Designing a nanobody against rubredoxin

This site on bacterial rubredoxin presents a chemically mixed surface. Hydrophobic side chains lie among charged arginines and exposed backbone, so a binder has to cover the nonpolar parts while supplying partners for the polar groups it buries. Every structure and outcome here is a computed prediction, and none comes from the bench.

Target sequence: MAHPEEMYRCQTVNCGYVYDPDRGDRKGKIPKGTAFEDLPDDWKCPICGASKKAFRPLAGPGSVG

Starting nanobody: QVQLVESGGGLVQAGGSLRLSCAASGFTFSRGLFRWYRQAPGKEREWVAAIDVRYGSTYYADSVKGRFTISRDNAKNTVYLQMNSLKPEDTAVYYCNVIDYDYDYYAREYWGQGTQVTVSA

Structure prediction before any mutation:
């Protein structure tokens, strides 16, 4: 499991999917070790389809809603 | 039902110390990330600190590094924020928050009601 500043949670109401770089995203063809910042701009939340803009890190200045 | 209850806020002079507590109930304390946020009047909420419940790793905003310490009491399901060398700009309502993650790729988020910290010049 990655550090919380490297993990991102979908902020869409009733979603809450967590992107973990150590897991990647099998559905989206994202290999393990891919930082959230390096995800394609058109990558979508595998659960609800939200864009990267709906995500915030679990820790750090950007984690504020 | 998850509940977070903050306590320990109050009025303190600049240079003083306070310890905030966040008592948690209603979830498994074996994983998750506890976070402290604060919001001063007329300002946006800001992140202050975090602790990973499983590994004990701690994380701090630059503005509080070296002055604030987040910790956990395993026996009490409680997270603390020790605030030293307090400054008037630390005046805010402090909120405890938990992300309960690694739950089939989902994380639930819970907030406390907040506790007021006021630091006088």
């Amino acid at each position: 499991m990655a550090h919380p500043e490297e993990m991102y949670r979908c902020q869409t109401v009733n979603c809450g999917y967590v992107y973990d770089p150590d897991r990647g995203d099998r559905k989206g063809k994202i290999p393990k070790g891919t930082a959230f910042e390096d995800l394609p701009d058109d990558w979508k939340c595998p659960i609800c389809g939200a864009s990267k803009k709906a995500f915030r890190p679990l820790a750090g200045p950007g984690s504020v809603g | 039902q998850v509940q977070l209850v903050e306590s320990g806020g109050g009025l303190v002079q600049a240079g003083g110390s306070l310890r905030l507590s966040c008592a948690a109930s209603g979830f498994t304390f074996s994983r998750g990330l506890f976070r402290w946020y604060r919001q001063a009047p007329g300002k946006e909420r800001e992140w202050v600190a975090a602790i990973d419940v499983r590994y004990g790793s701690t994380y701090y905003a630059d503005s509080v590094k070296g002055r604030f310490t987040i910790s956990r009491d395993n026996a009490k399901n409680t997270v603390y924020l020790q605030m030293n060398s307090l400054k008037p700009e630390d005046t805010a309502v402090y909120y405890c928050n938990v992300i309960d993650y690694d739950y089939d790729y989902y994380a639930r988020e819970y907030w406390g009601q907040g506790t007021q910290v006021t630091v006088s010049a």

Residues are numbered sequentially along each chain, not by an antibody scheme. In the starting model, the binder's CDR3 runs along the target's G16 to V18 and reaches its R9, R23 and I47. The binder's L33, R35 and I99 gather around target L58, while its framework residues Y37 and W47 meet the target's C-terminal tail. Each variant is made from the running best and compared with it. All mutations are in the binder.

1. Y105F/A107D. Y105 lies against target Y17 and R23 and pairs its backbone with V18, while A107 hydrogen-bonds through its backbone to target R9 and G16. For this variant, predicted binding probably deteriorates sharply. No reliable pose emerges. Aspartate may put bulk and charge where the backbones need to approach closely, but the loss of the tyrosine hydroxyl could also matter. The starting design remains the running best.

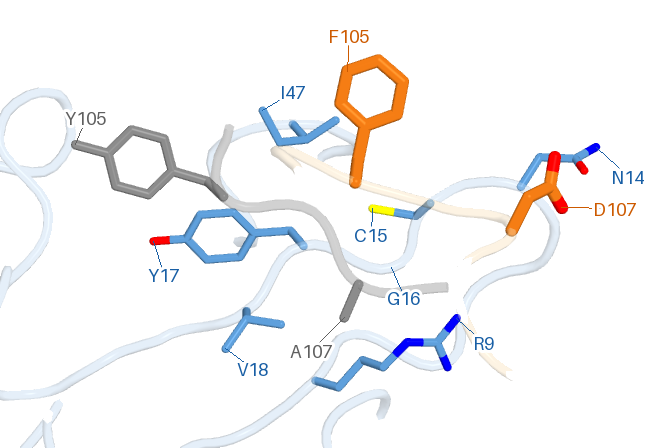
Y105F/A107D overlaid on the earlier pose near target R9, G16, Y17 and V18, with old side chains gray, new ones orange and target residues blue. Only one of the repeated predictions is pictured each time, with dashes for its possible hydrogen bonds; the text goes by what most predictions agree on, which may be fewer bonds.

2. R31K/Y106I. R31 has no consistent target contact, and Y106 touches only target I47. Provided R31K/Y106I is present, the binder's hold is predicted to tighten. I106 contacts target G16 and Y17 as well as I47, and binder Y37 gains packing against target S63. K31 makes no steady contact either, so the likelier cause is a compact, branched side chain fitting where the ring could not. This becomes the running best.

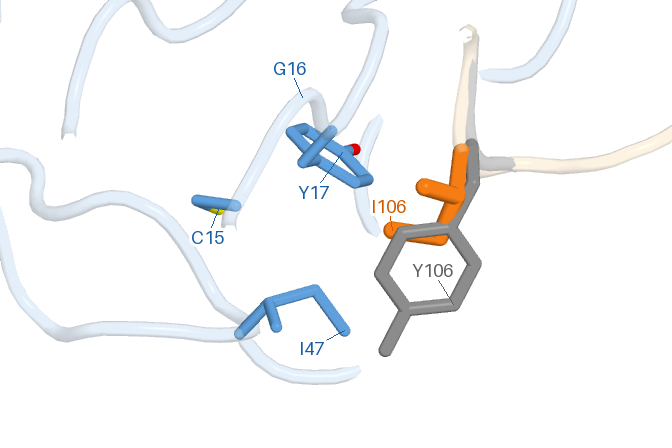
Y106I beside target G16, Y17 and I47.

3. R35W/E109G. R35 donates a hydrogen bond to the backbone of target L58, and E109 forms a salt bridge with target R9. Probably, R35W/E109G leaves the modelled binder binding much less tightly. W35 rests on L58 without the hydrogen bond, G109 loses the salt bridge, and packing on target Y17, L58 and S63 is lost elsewhere. Nonpolar contact apparently cannot make up for these polar interactions, though their shares are unknown. Both mutations are dropped.

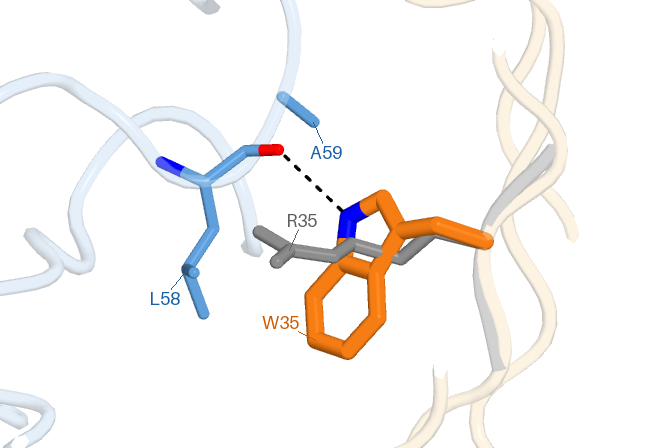
R35W near target L58 and A59, with the old binder overlaid on the new pose.

4. L33V/I99T. L33 packs against target P4 and L58, while I99 only grazes target R9 and L58. Predicted binding, given L33V/I99T, drops steeply. The model finds no convincing placement. Both side chains shrink and one turns polar, which plausibly leaves L58 poorly covered. The running best stands.

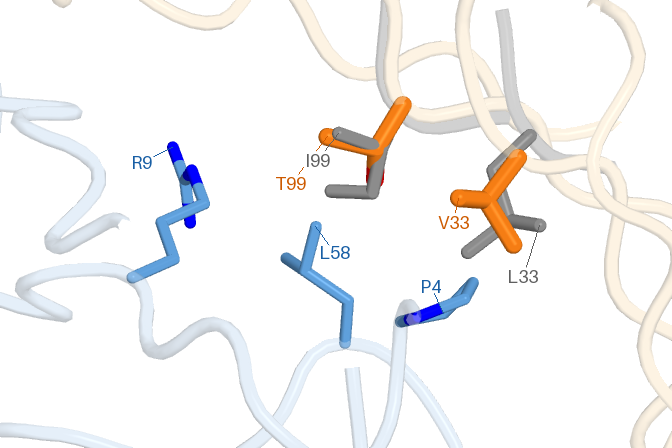
L33V/I99T with target P4, R9 and L58.

5. I106L/A107G. I106 sits on target G16, Y17 and I47, next to the backbone bonds from A107 to target R9 and G16. Per the model, I106L/A107G probably impairs recognition severely. There is no dependable pose to inspect. Leucine branches farther from the backbone than isoleucine, and glycine adds flexibility, so either might unsettle the pairing with the target. Neither is kept.

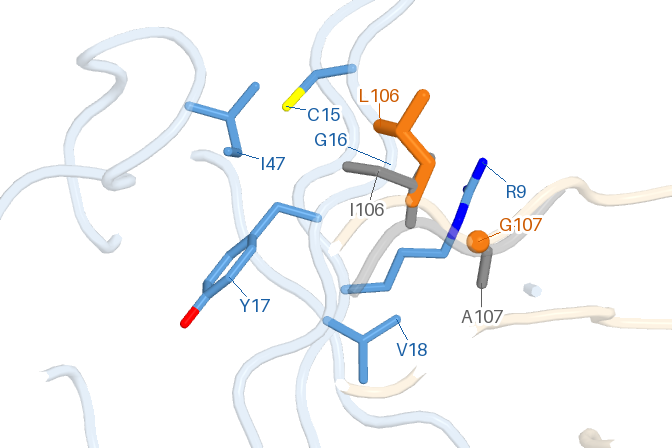
I106L/A107G among target R9, G16, Y17 and I47.

6. Y105P. The tyrosine spans target Y17 and R23, with its backbone bonded to V18. For the Y105P variant, predicted binding probably improves. P105 gives up R23 but keeps the Y17 packing and the V18 bond. Proline has no amide hydrogen, so that bond must use its carbonyl. Its compact ring may fit better here, and may also steady the loop. Y105P joins the running best.

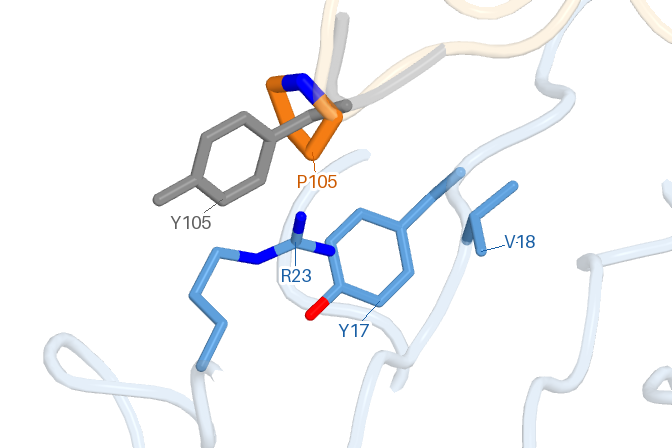
Y105P beside target Y17, V18 and R23.

7. Y59F/P105G. Y59 touches target P4, and P105 rests on target Y17. Provided Y59F/P105G is present, the predicted hold will loosen greatly. F59 contacts target H3 and P4, and G105 keeps the V18 bond but leaves Y17. Binder D104 loses its salt bridge to target R23, while Y103 gains a backbone bond to R23 and Y101 reaches target M1. This suggests that glycine lets the loop shift, although Y59F may contribute. The variant is set aside.

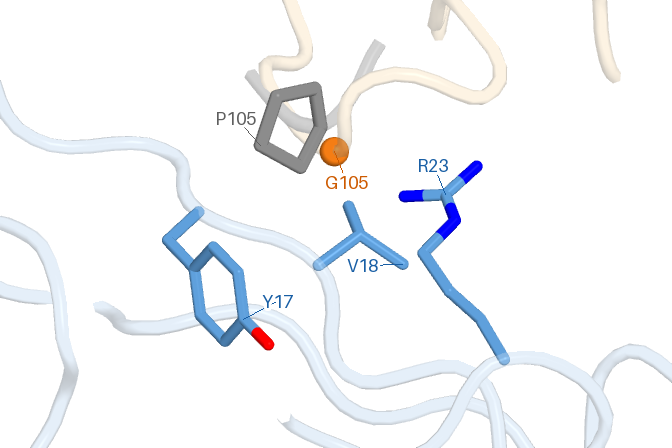
P105G with target Y17, V18 and R23.

8. P105M. Here the proline on target Y17 is the only residue changed. Probably, P105M leaves the binder binding less tightly in the model. M105 retains the V18 bond but lies against target R23 instead of Y17, and binder W47 loses contact with target S63. A long, flexible side chain seems to stray from the nearby aromatic surface. Proline stays.

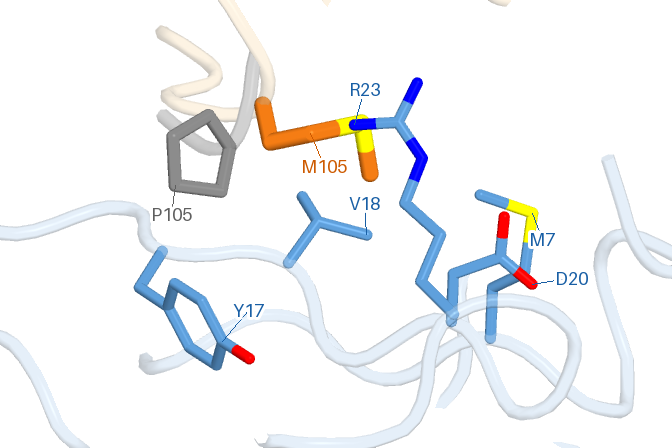
P105M near target Y17, V18, D20 and R23.

9. I99L/Y101W. In the running best, I99 touches target R9 and Y101 touches target M7. Binding, given I99L/Y101W, is expected to rise. L99 packs on both R9 and L58, and W101 spreads over target M1, M7 and L58. Leucine's shape and the larger indole probably cover this nonpolar patch more completely, though the variant cannot divide the credit. Both are carried forward.

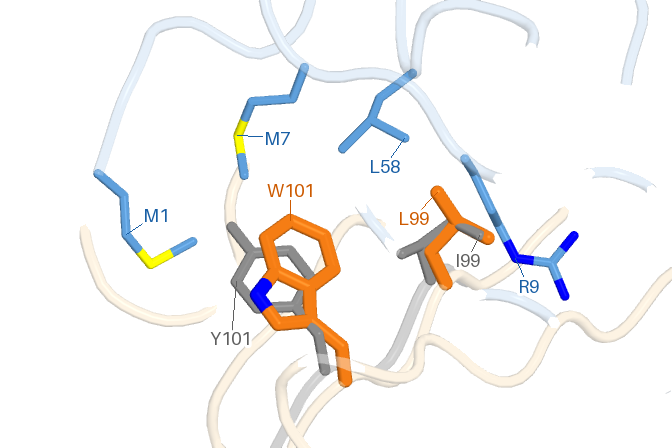
I99L/Y101W against target M1, M7, R9 and L58.

10. L99K/P105F. L99 bridges target R9 and L58, while P105 contacts target Y17 and V18. Per the model, L99K/P105F probably damages recognition badly. No trustworthy pose results. Lysine would bring a positive charge beside R9 and onto a hydrophobic patch, and phenylalanine returns bulk to position 105. Either could be costly, and the running best is unchanged.

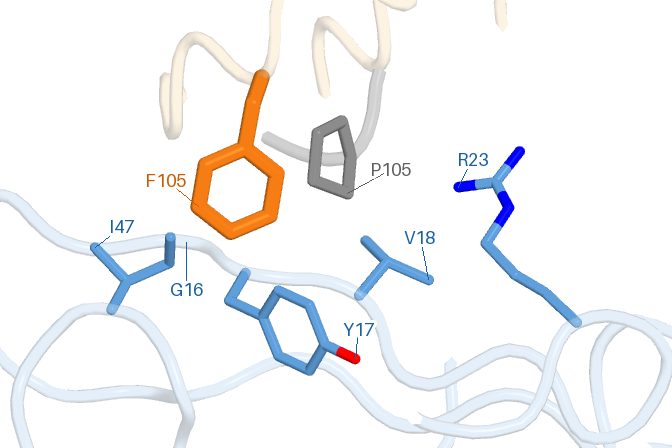
P105F overlaid on the earlier pose near target Y17, V18 and R23.

11. R35K/A107I. R35 bonds to the backbone of target L58, and the backbone of A107 bonds to target R9 and G16. For this variant, predicted binding probably falls a long way. The binder cannot be placed with confidence. Lysine keeps the charge but lacks arginine's reach and hydrogen-bond geometry, while isoleucine may crowd the paired backbones. Both are discarded.

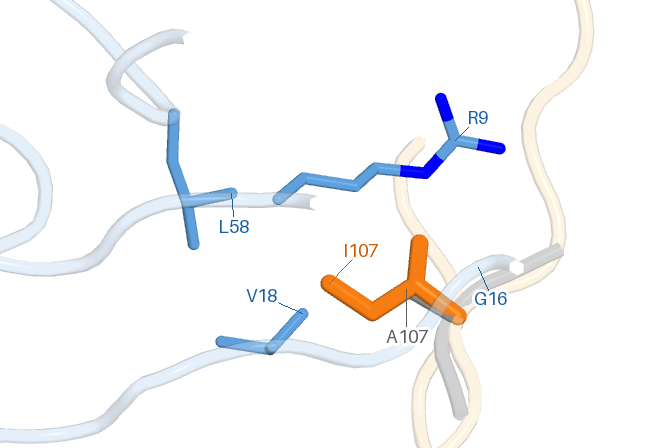
A107I among target R9, G16, V18 and L58.

12. K31R. In the current model, K31 lies near the like charge of target R23. Provided K31R is present, predicted binding will hold at about the same level. R31 has the same neighbor, and binder W101 picks up target V18. The two basic residues look interchangeable, which supports crediting Y106I for the gain in variant 2. The running best keeps lysine.

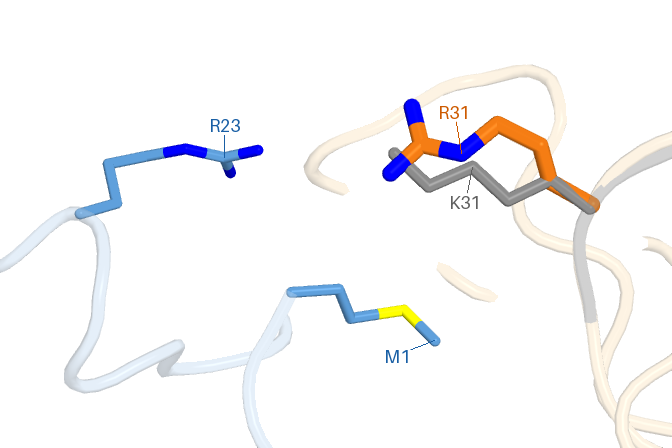
K31R with target M1 and R23.

13. P105I. Proline packs on target Y17 and accepts the backbone bond from V18. Probably, P105I leaves the modelled binder binding about as tightly. I105 preserves both interactions, and binder W101 again reaches target V18. Proline's ring is therefore apparently not essential if another fairly compact side chain can sit on Y17. With no clear gain, P105 remains.

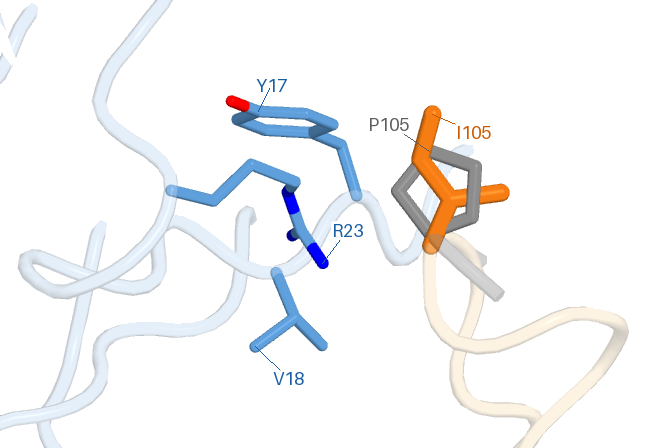
P105I beside target Y17, V18 and R23.

14. L99I/I106Y. L99 contacts target R9 and L58, and I106 contacts target G16, Y17 and I47. Computed binding, given this return to the starting residues, drops heavily. I99 only brushes its partners, and Y106 keeps just I47. Packing thins on two separate parts of the target, which likely explains the size of the loss. The running best stands.

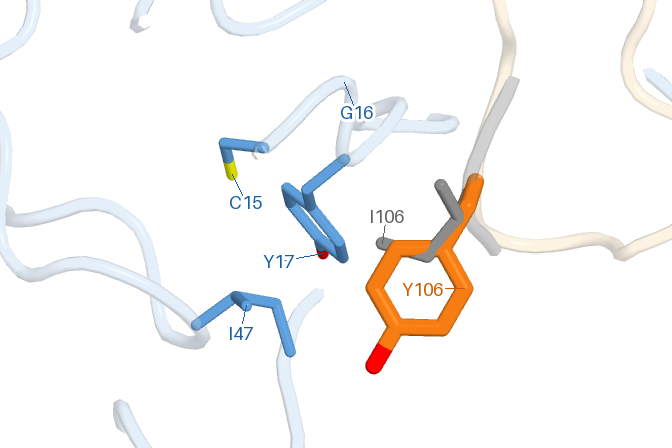
I106Y near target G16, Y17 and I47.

15. L33M/L99V. Both leucines touch target L58, with L33 also on target P4 and L99 on target R9. Per the model, L33M/L99V probably weakens recognition greatly. M33 keeps only P4, and V99 hardly reaches R9 or L58. The new residues are still hydrophobic, so the likely fault is that their shapes leave L58 less well enclosed. Both leucines stay.

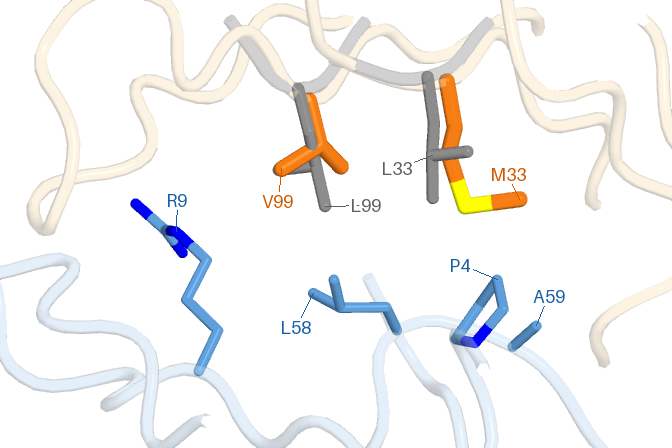
L33M/L99V with target P4, R9 and L58.

16. I106Y. The isoleucine on target G16, Y17 and I47 now changes alone. For the I106Y variant, predicted binding probably deteriorates. Y106 touches G16 and I47 but misses Y17, and binder L99 loses target R9, suggesting that the ring displaces the loop. The loss is smaller than in variant 14, which implies that leucine at 99 makes its own contribution. I106 is retained.

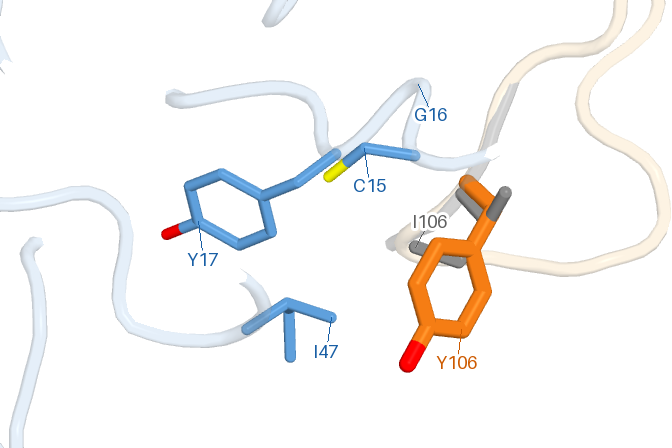
I106Y beside target C15, G16, Y17 and I47.

17. P105N/R108D. P105 contacts target Y17 and V18, while R108 only skims target R9. Provided P105N/R108D is present, the predicted hold will stay about as it is. N105 keeps both contacts, and D108 forms no salt bridge with R9. Binder W101 trades target M7 for V18, and I106 loses Y17. Unless the mutations offset each other, 105 tolerates a small polar residue and charge at 108 matters little. Neither is adopted.

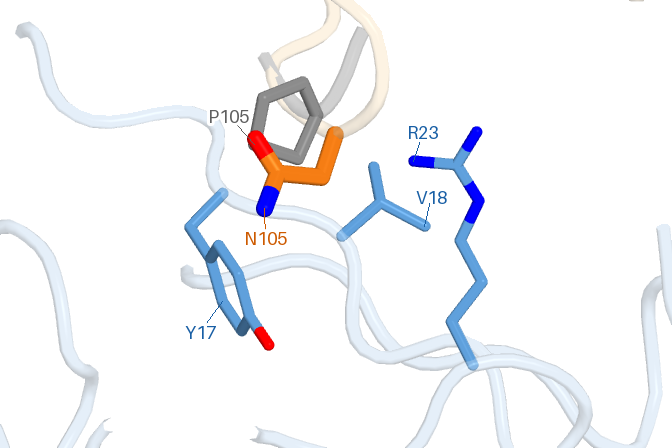
P105N with target Y17, V18 and R23.

18. D104L. D104 forms a salt bridge with target R23. Probably, D104L leaves the binder binding roughly as tightly in the model. L104 packs on target V18 instead, and binder W101 loses target M7. The new hydrophobic contact may compensate, or the salt bridge may be worth little because water competes for the charges. Aspartate stays in the running best.

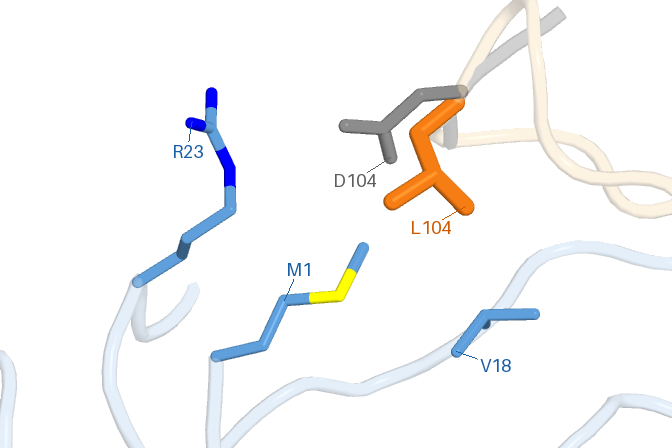
D104L near target M1, V18 and R23.

19. D52V/S57N. Neither of these CDR2 residues has a steady target contact. Binding, given D52V/S57N, is predicted to rise. V52 packs on target M1, binder W101 gains target V18, and N57 remains out of steady contact. Replacing a carboxylate with a nonpolar group beside methionine is the likelier explanation, although neither mutation is tested alone. Both enter the running best.

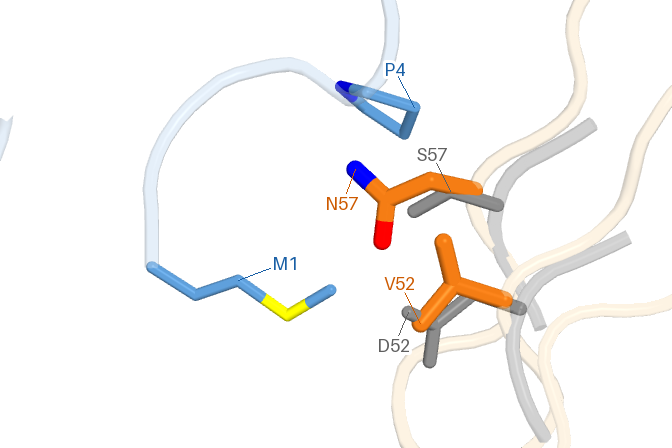
D52V/S57N with target M1 and P4.

The best design overall is variant 19, which carries R31K/D52V/S57N/I99L/Y101W/Y105P/Y106I. Its interface is modelled with confidence, and its predicted binding is far better than that of the starting nanobody.

Final sequence: QVQLVESGGGLVQAGGSLRLSCAASGFTFSKGLFRWYRQAPGKEREWVAAIVVRYGNTYYADSVKGRFTISRDNAKNTVYLQMNSLKPEDTAVYYCNVLDWDYDPIAREYWGQGTQVTVSA

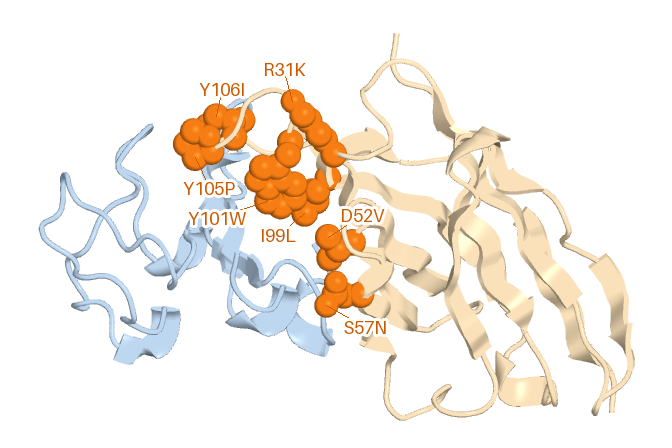
The final complex, with the target pale blue, the binder pale orange and side chains that differ from the start shown as orange spheres.

The predictions favor a binder that encloses target L58 with well-fitted hydrophobic residues: leucines at 33 and 99 and tryptophan at 101, with valine at 52 covering target M1 nearby. They also favor close backbone pairing with target G16 and V18. That stretch of the binder does best with a compact residue on target Y17 at 105 (proline, isoleucine or perhaps asparagine), isoleucine at 106 and alanine at 107.

Around these patches, the favored designs keep R35 bonded to the backbone of target L58, E109 paired with target R9, and Y37 and W47 on the target's tail. The case for L33, R35, A107 and E109 rests on paired mutations, and Y37 and W47 are never varied. Binder positions 31, 104 and 108 appear more forgiving.

The predictions disfavor tyrosine at 106 and methionine or tyrosine at 105. With less certainty, because other mutations accompany them, they also argue against glycine or phenylalanine at 105, glycine or anything bulkier than alanine at 107, and short, beta-branched or positively charged residues at 99.